Client: The target is DgoR, the D-galactonate repressor of Enterobacteriaceae, possibly just one domain of it. The site is a mostly helical stretch near the end of this sequence: MTLNKTDRIVISLGKQIVSGKYVPGSALPAEAELCEEFETSRNIIREVFRSLMAKRLIEMKRYRGAFVAPRNQWNYLDTEVLQWVLENDYDRVLSAR

My starting design is a two-helix minibinder: SKELIQKMLNRATELIRQYYEAVARSGSDEEREQALKNYRRKYEELKKEFREAFAREIAEAAQ

In silico complex, binder last:
Amino acid sequence: MTLNKTDRIVISLGKQIVSGKYVPGSALPAEAELCEEFETSRNIIREVFRSLMAKRLIEMKRYRGAFVAPRNQWNYLDTEVLQWVLENDYDRVLSAR
Amino acid sequence: SKELIQKMLNRATELIRQYYEAVARSGSDEEREQALKNYRRKYEELKKEFREAFAREIAEAAQ
Repeated sequence: MTLNKTDRIVISLGKQIVSGKYVPGSALPAEAELCEEFETSRNIIREVFRSLMAKRLIEMKRYRGAFVAPRNQWNYLDTEVLQWVLENDYDRVLSAR
Repeated sequence: SKELIQKMLNRATELIRQYYEAVARSGSDEEREQALKNYRRKYEELKKEFREAFAREIAEAAQ
């Protein structure tokens, strides 16, 4: 079974958030920019945002867009979030050597 | 290693199971909140344990 486009984008952005490319408190790129980057529709990006909100990795702020949530709000009950955090922690230890 | 990451993920999944079992047996919002706090505490302890294990694994591989 292959992942659909929404799932692939969720994984990509989720990993970028967990790794700190987008730090807590910062804004994600606007929907139009994400549509261009991932060559997809606004409907797909909105589905991606809903998934990232369910993981508690982002918050939507009215009139301001999507922002990365504080790390203590992230949904560590979500197994994808757990996996990404564990992989990032391992990568940080490896890079420190 | 992939094996060490999988081991930690398996243990974290067991903590999630314990959390849901505690929620299912709770009779109040306060008990559910306590179950979440317990899970978060245990997860942080597990993370610290495995961060140390990751460091040992990498140091040993460099020998």

Consultant: All the structures and outcomes I describe come from computational prediction, not measurement, and real binding may differ.

Client: What would you expect from I16M in the binder?

Consultant: Expect weaker binding, likely. I16, in helix 1, rests against target L77, whereas the methionine mutant has no reliable placement. The branched isoleucine may fit there better than a longer, flexible chain.

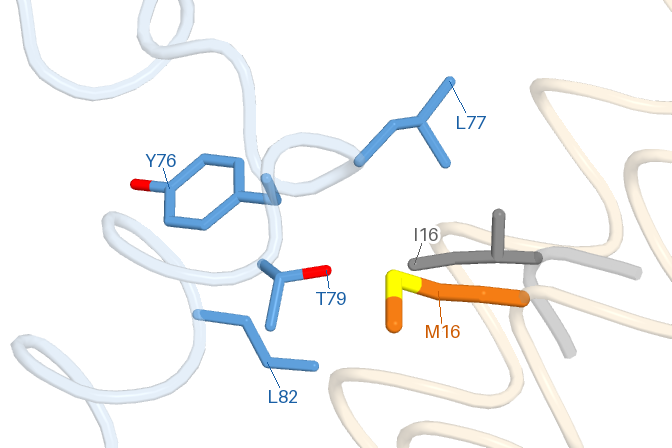
I16M near target Y76, L77, T79 and L82, with the old side chain gray, the new one orange and target residues blue. Throughout, dashed lines are the polar contacts of just the one model drawn; a bond that most other predictions lack is treated as absent in the text.

Client: Consider R40Y. Does it raise, lower or preserve binding?

Consultant: Preserves it, by prediction. In helix 2, R40 grazes target N72 and W74. Tyrosine leans on target Y76 instead, but binder F54 loses contact with target V93, so the changes may cancel. R40 stays.

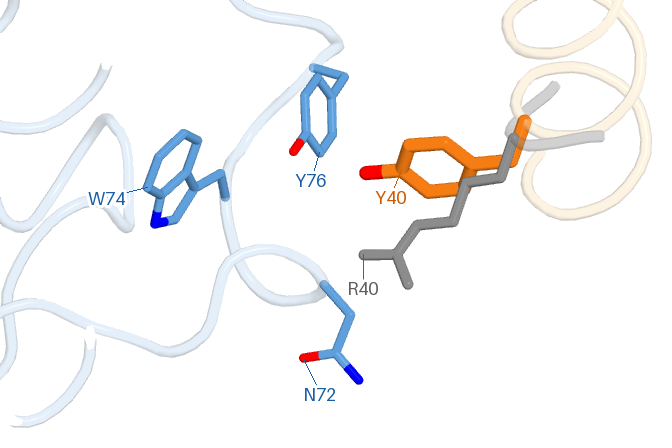
R40Y beside target N72, W74 and Y76.

Client: With Y43M, would the binder hold on more firmly?

Consultant: No, less firmly, the model suggests. Y43 lies against target Y76 and L82, and with methionine the binder's position becomes uncertain. Perhaps that flexible chain fills the space poorly.

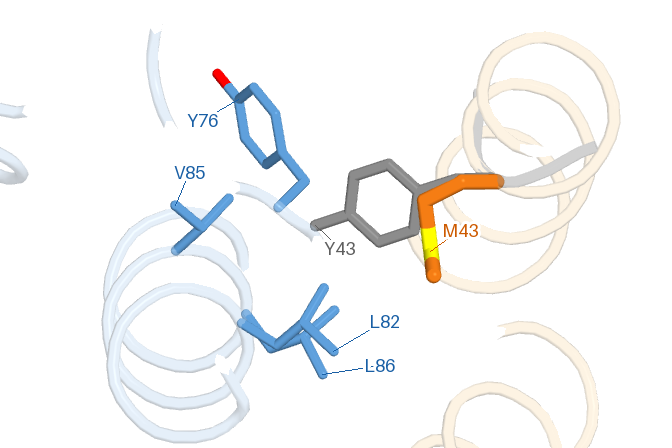
Y43M laid onto the earlier design's pose, with target Y76, L82, V85 and L86.

Client: What should I expect from Y19I?

Consultant: Expect weaker binding, probably. Y19 meets target L77 from helix 1, and the mutant yields no trustworthy complex. Isoleucine may lack the ring's reach. The starting sequence remains the working design.

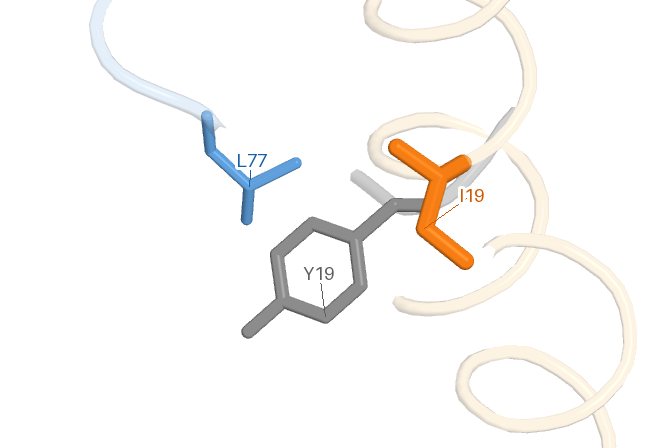
Y19I next to target L77.

Client: Consider K47L. Which way does binding go?

Consultant: Up, in the prediction. K47, in helix 2, has no consistent partner, while leucine brushes target L86 and D89. Those contacts are light, but a nonpolar side chain plausibly suits the neighborhood of L86 better than a charged one. K47L enters the working design.

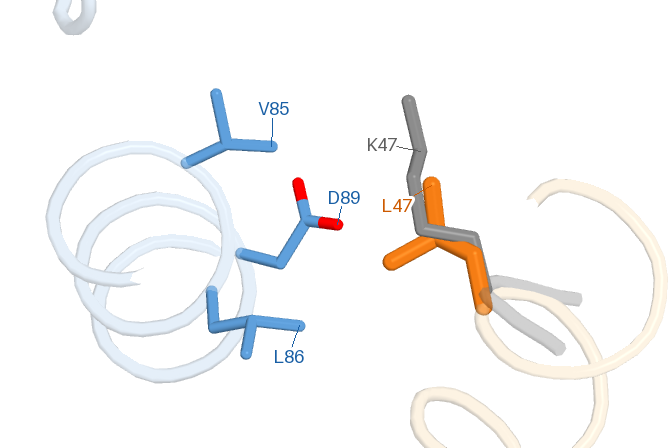
K47L with target V85, L86 and D89.

Client: Would L47V then give a firmer hold?

Consultant: No, a far weaker one is predicted. Leucine's light touch on target L86 and D89 gives way to an unresolved binding arrangement. Valine is shorter and less favorable in helices, so being nonpolar is apparently not enough. L47 stays.

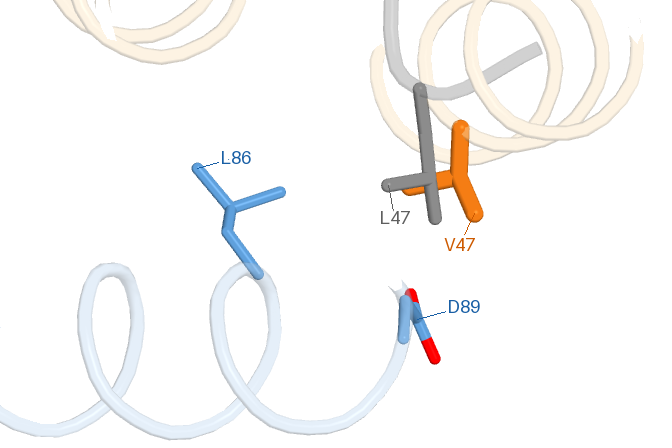
L47V with target L86 and D89.

Client: What would you expect if F50R were applied?

Consultant: Expect binding to weaken. F50, in helix 2, covers target L86, and the arginine mutant cannot be placed with confidence. Putting a charge against that leucine probably spoils a hydrophobic contact.

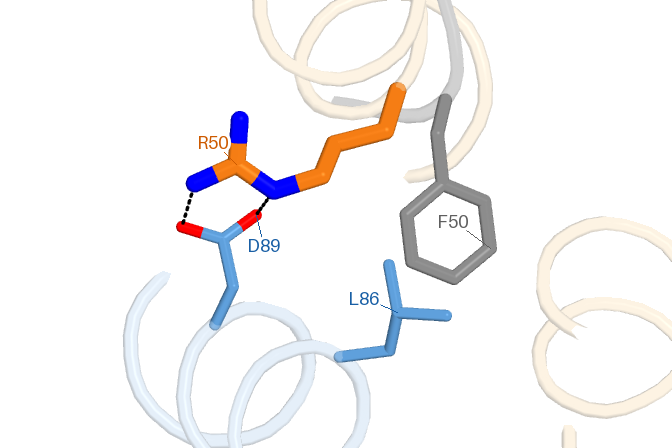
F50R near target L86 and D89.

Client: Does F54V raise, lower or preserve binding?

Consultant: Preserves it, as modelled. F54, a helical turn further along, contacts target D89, Y90 and V93. Valine keeps Y90 and V93, and binder I16 picks up target L82. The ring seems dispensable, but the substitution is not carried forward.

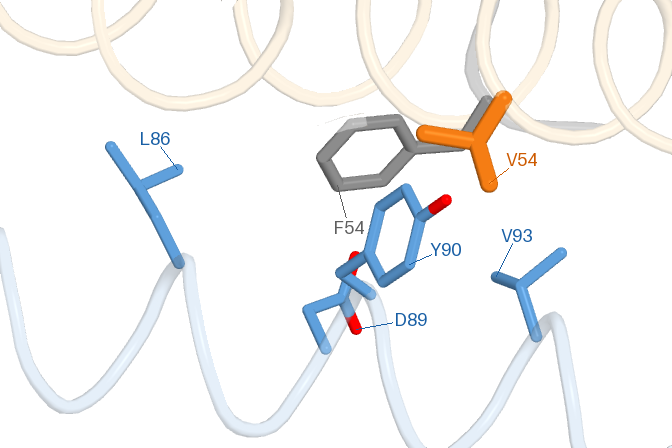
F54V among target L86, D89, Y90 and V93.

Client: Would the binder grip more firmly with F54A?

Consultant: Yes, far more firmly, by prediction. Alanine also keeps target Y90 and V93 and gives up D89, while binder F50 now reaches target D89 and Y90. My inference is that alanine leaves room for F50 to settle in, whereas phenylalanine and even valine are too bulky. F54A joins K47L.

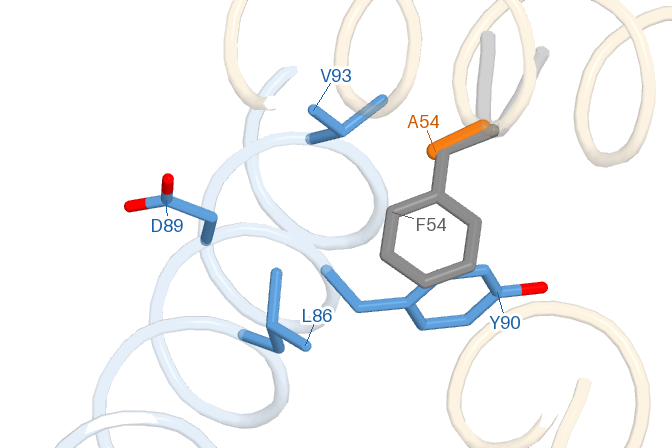
F54A among target L86, D89, Y90 and V93.

Client: What do you expect of M8Y?

Consultant: Expect much stronger binding. In helix 1, M8 only skims target L86, while tyrosine sits properly against it. Binder L47 also gains packing with target V85, and binder R51 with target D89. The broad ring may help seat both helices. The working design becomes M8Y+K47L+F54A.

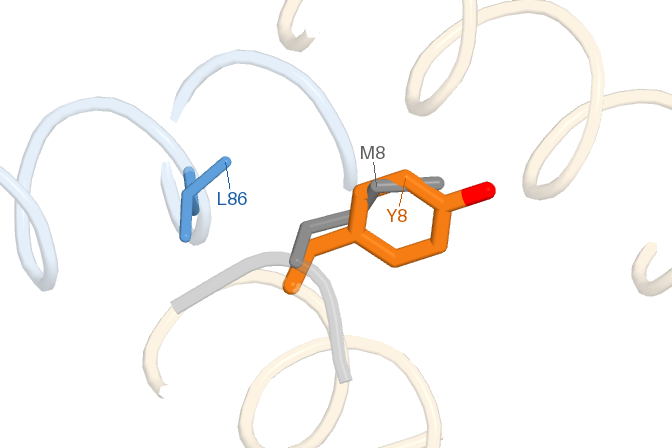
M8Y beside target L86.

Client: Consider S1N. Does it change binding?

Consultant: Predicted binding is preserved. In the binder's opening loop, either residue makes a backbone hydrogen bond to target Y90, which probably depends little on the side chain. Asparagine adds packing against Y90 without evident benefit, so S1 stays.

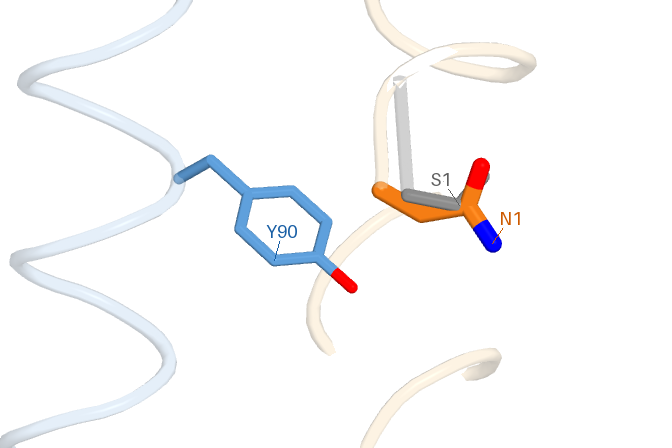
S1N beside target Y90.

Client: Would Y43L make the hold firmer?

Consultant: Yes, the prediction is firmer. Leucine keeps tyrosine's partners, target Y76 and L82, and binder L47 now presses against target L86. Compact, branched leucine may fit better than either tyrosine or methionine, although the methionine mutant has an earlier background. The working design takes on Y43L.

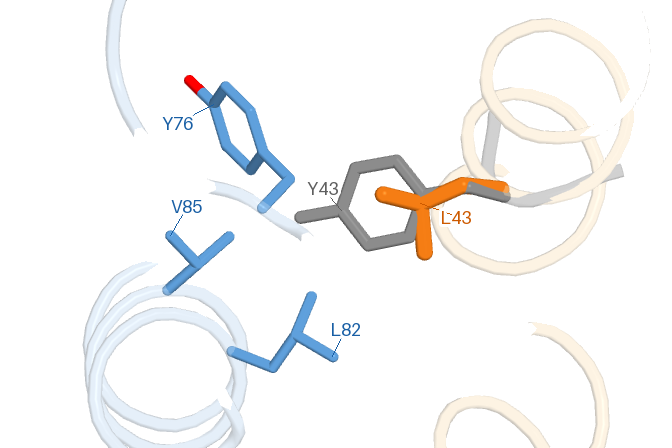
Y43L with target Y76, L82 and V85.

Client: What would you expect with T13K?

Consultant: Expect roughly unchanged binding. T13, in helix 1, hardly reaches target T79, while the longer lysine lies against it. That contact may be too peripheral to matter, and T13 is retained.

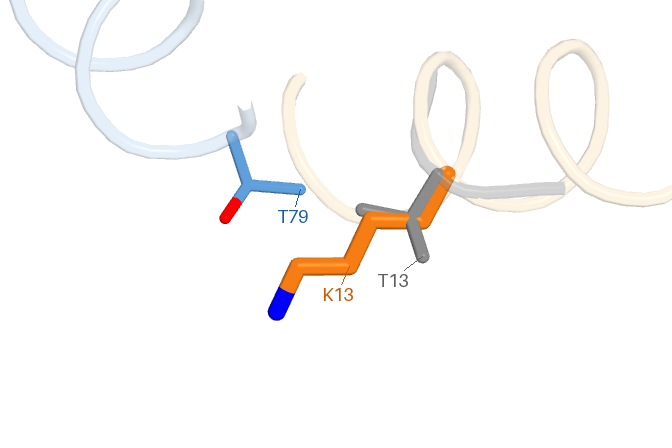
T13K next to target T79.

Client: Take L9M. Is binding raised, lowered or preserved?

Consultant: Preserved, the model says. L9 nestles against target L82, Q83 and L86, and methionine extends this to T79. Binder I5 also gains target L86, and binder R40 hydrogen-bonds to the backbone of target N72. The contacts do not explain why these additions bring no gain. L9 stays.

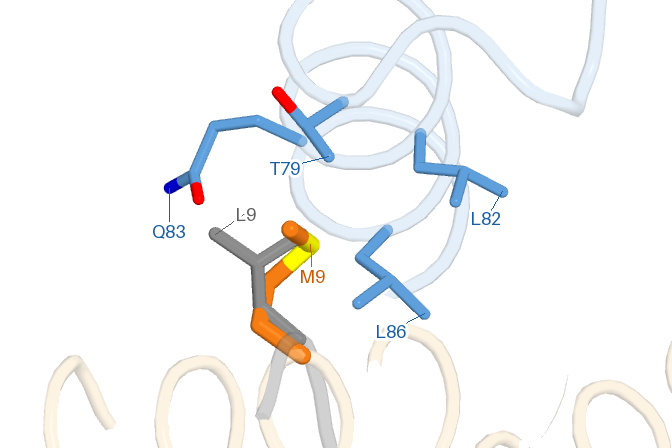
L9M among target T79, L82, Q83 and L86.

Client: Would an I58V mutant hold on more firmly?

Consultant: No, about as firmly as before, by prediction. Late in helix 2, both side chains meet target Y90, V93, L94 and R97. Isoleucine's extra carbon appears to matter little, and the working design is unchanged.

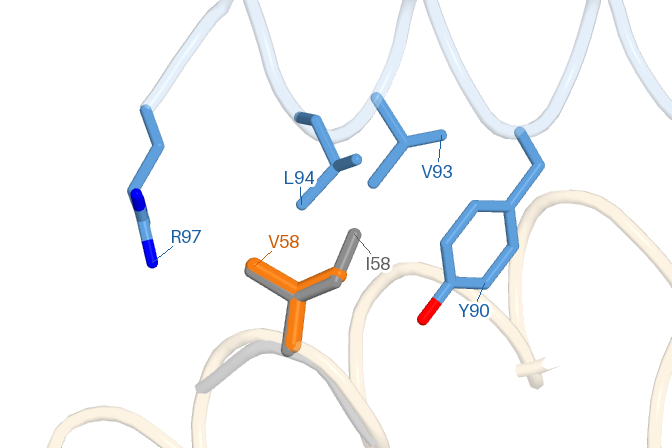
I58V with target Y90, V93, L94 and R97.

Client: What should I expect from D29E?

Consultant: Expect about the same binding. Neither acidic residue has a steady target partner from this early part of helix 2. Binder I5 gains contact with target L86, to no apparent effect, so D29 stays.

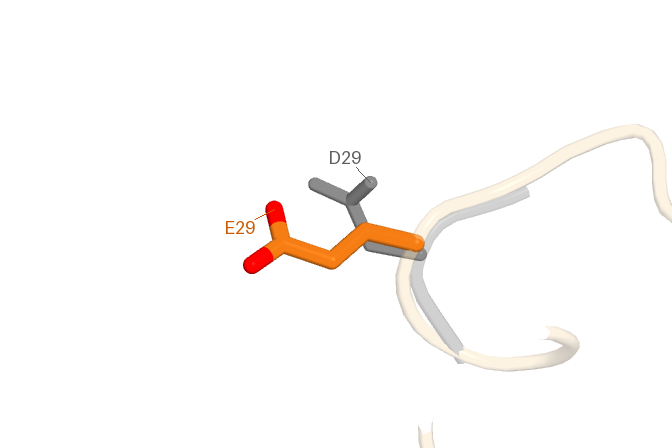
D29E, with no target residue close enough to be drawn.

Client: Which design comes out best overall?

Consultant: M8Y+Y43L+K47L+F54A, which has a confidently modelled interface and is predicted to bind far better than the start: SKELIQKYLNRATELIRQYYEAVARSGSDEEREQALKNYRRKLEELLKEFREAAAREIAEAAQ

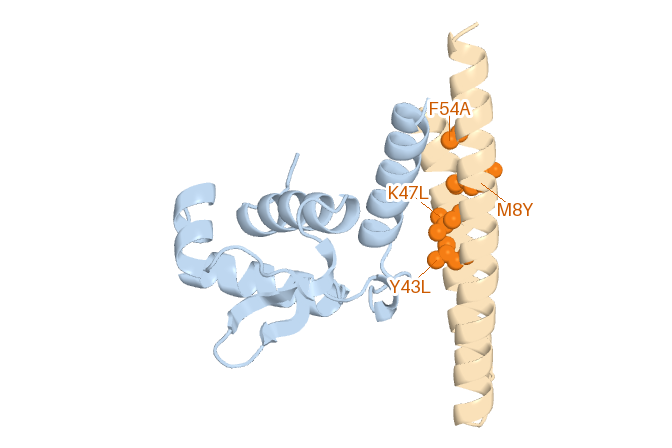
The whole final complex, with the target pale blue, the binder pale orange and side chains that differ from the start as orange spheres.

Client: So what does this target want from a binder?

Consultant: The predictions favor close hydrophobic packing along target Y76, L77, L82, V85, L86, Y90 and V93. At one end, binder I16 and Y19 cover target L77, and leucine at 43 fits against target Y76 and L82. In the middle, they favor surrounding target L86 with aromatic rings at binder positions 8 and 50, leucine at 47, and leucine or methionine at 9. At the other end, against target Y90 and V93, they favor a small alanine at 54 and accept isoleucine or valine at 58.

The modelled polar links are hydrogen bonds from binder Y39 to the backbone of target Y76 and from binder E57 to target Y90, plus a salt bridge between binder R51 and target D89, though no mutant isolates their worth.

The predictions argue against methionine at binder positions 16 and 43, isoleucine at 19, valine at 47 and arginine at 50. Extra contacts from positions 1, 13 or 40 bring no expected gain, so they favor getting side-chain size and shape to fit the central hydrophobic strip.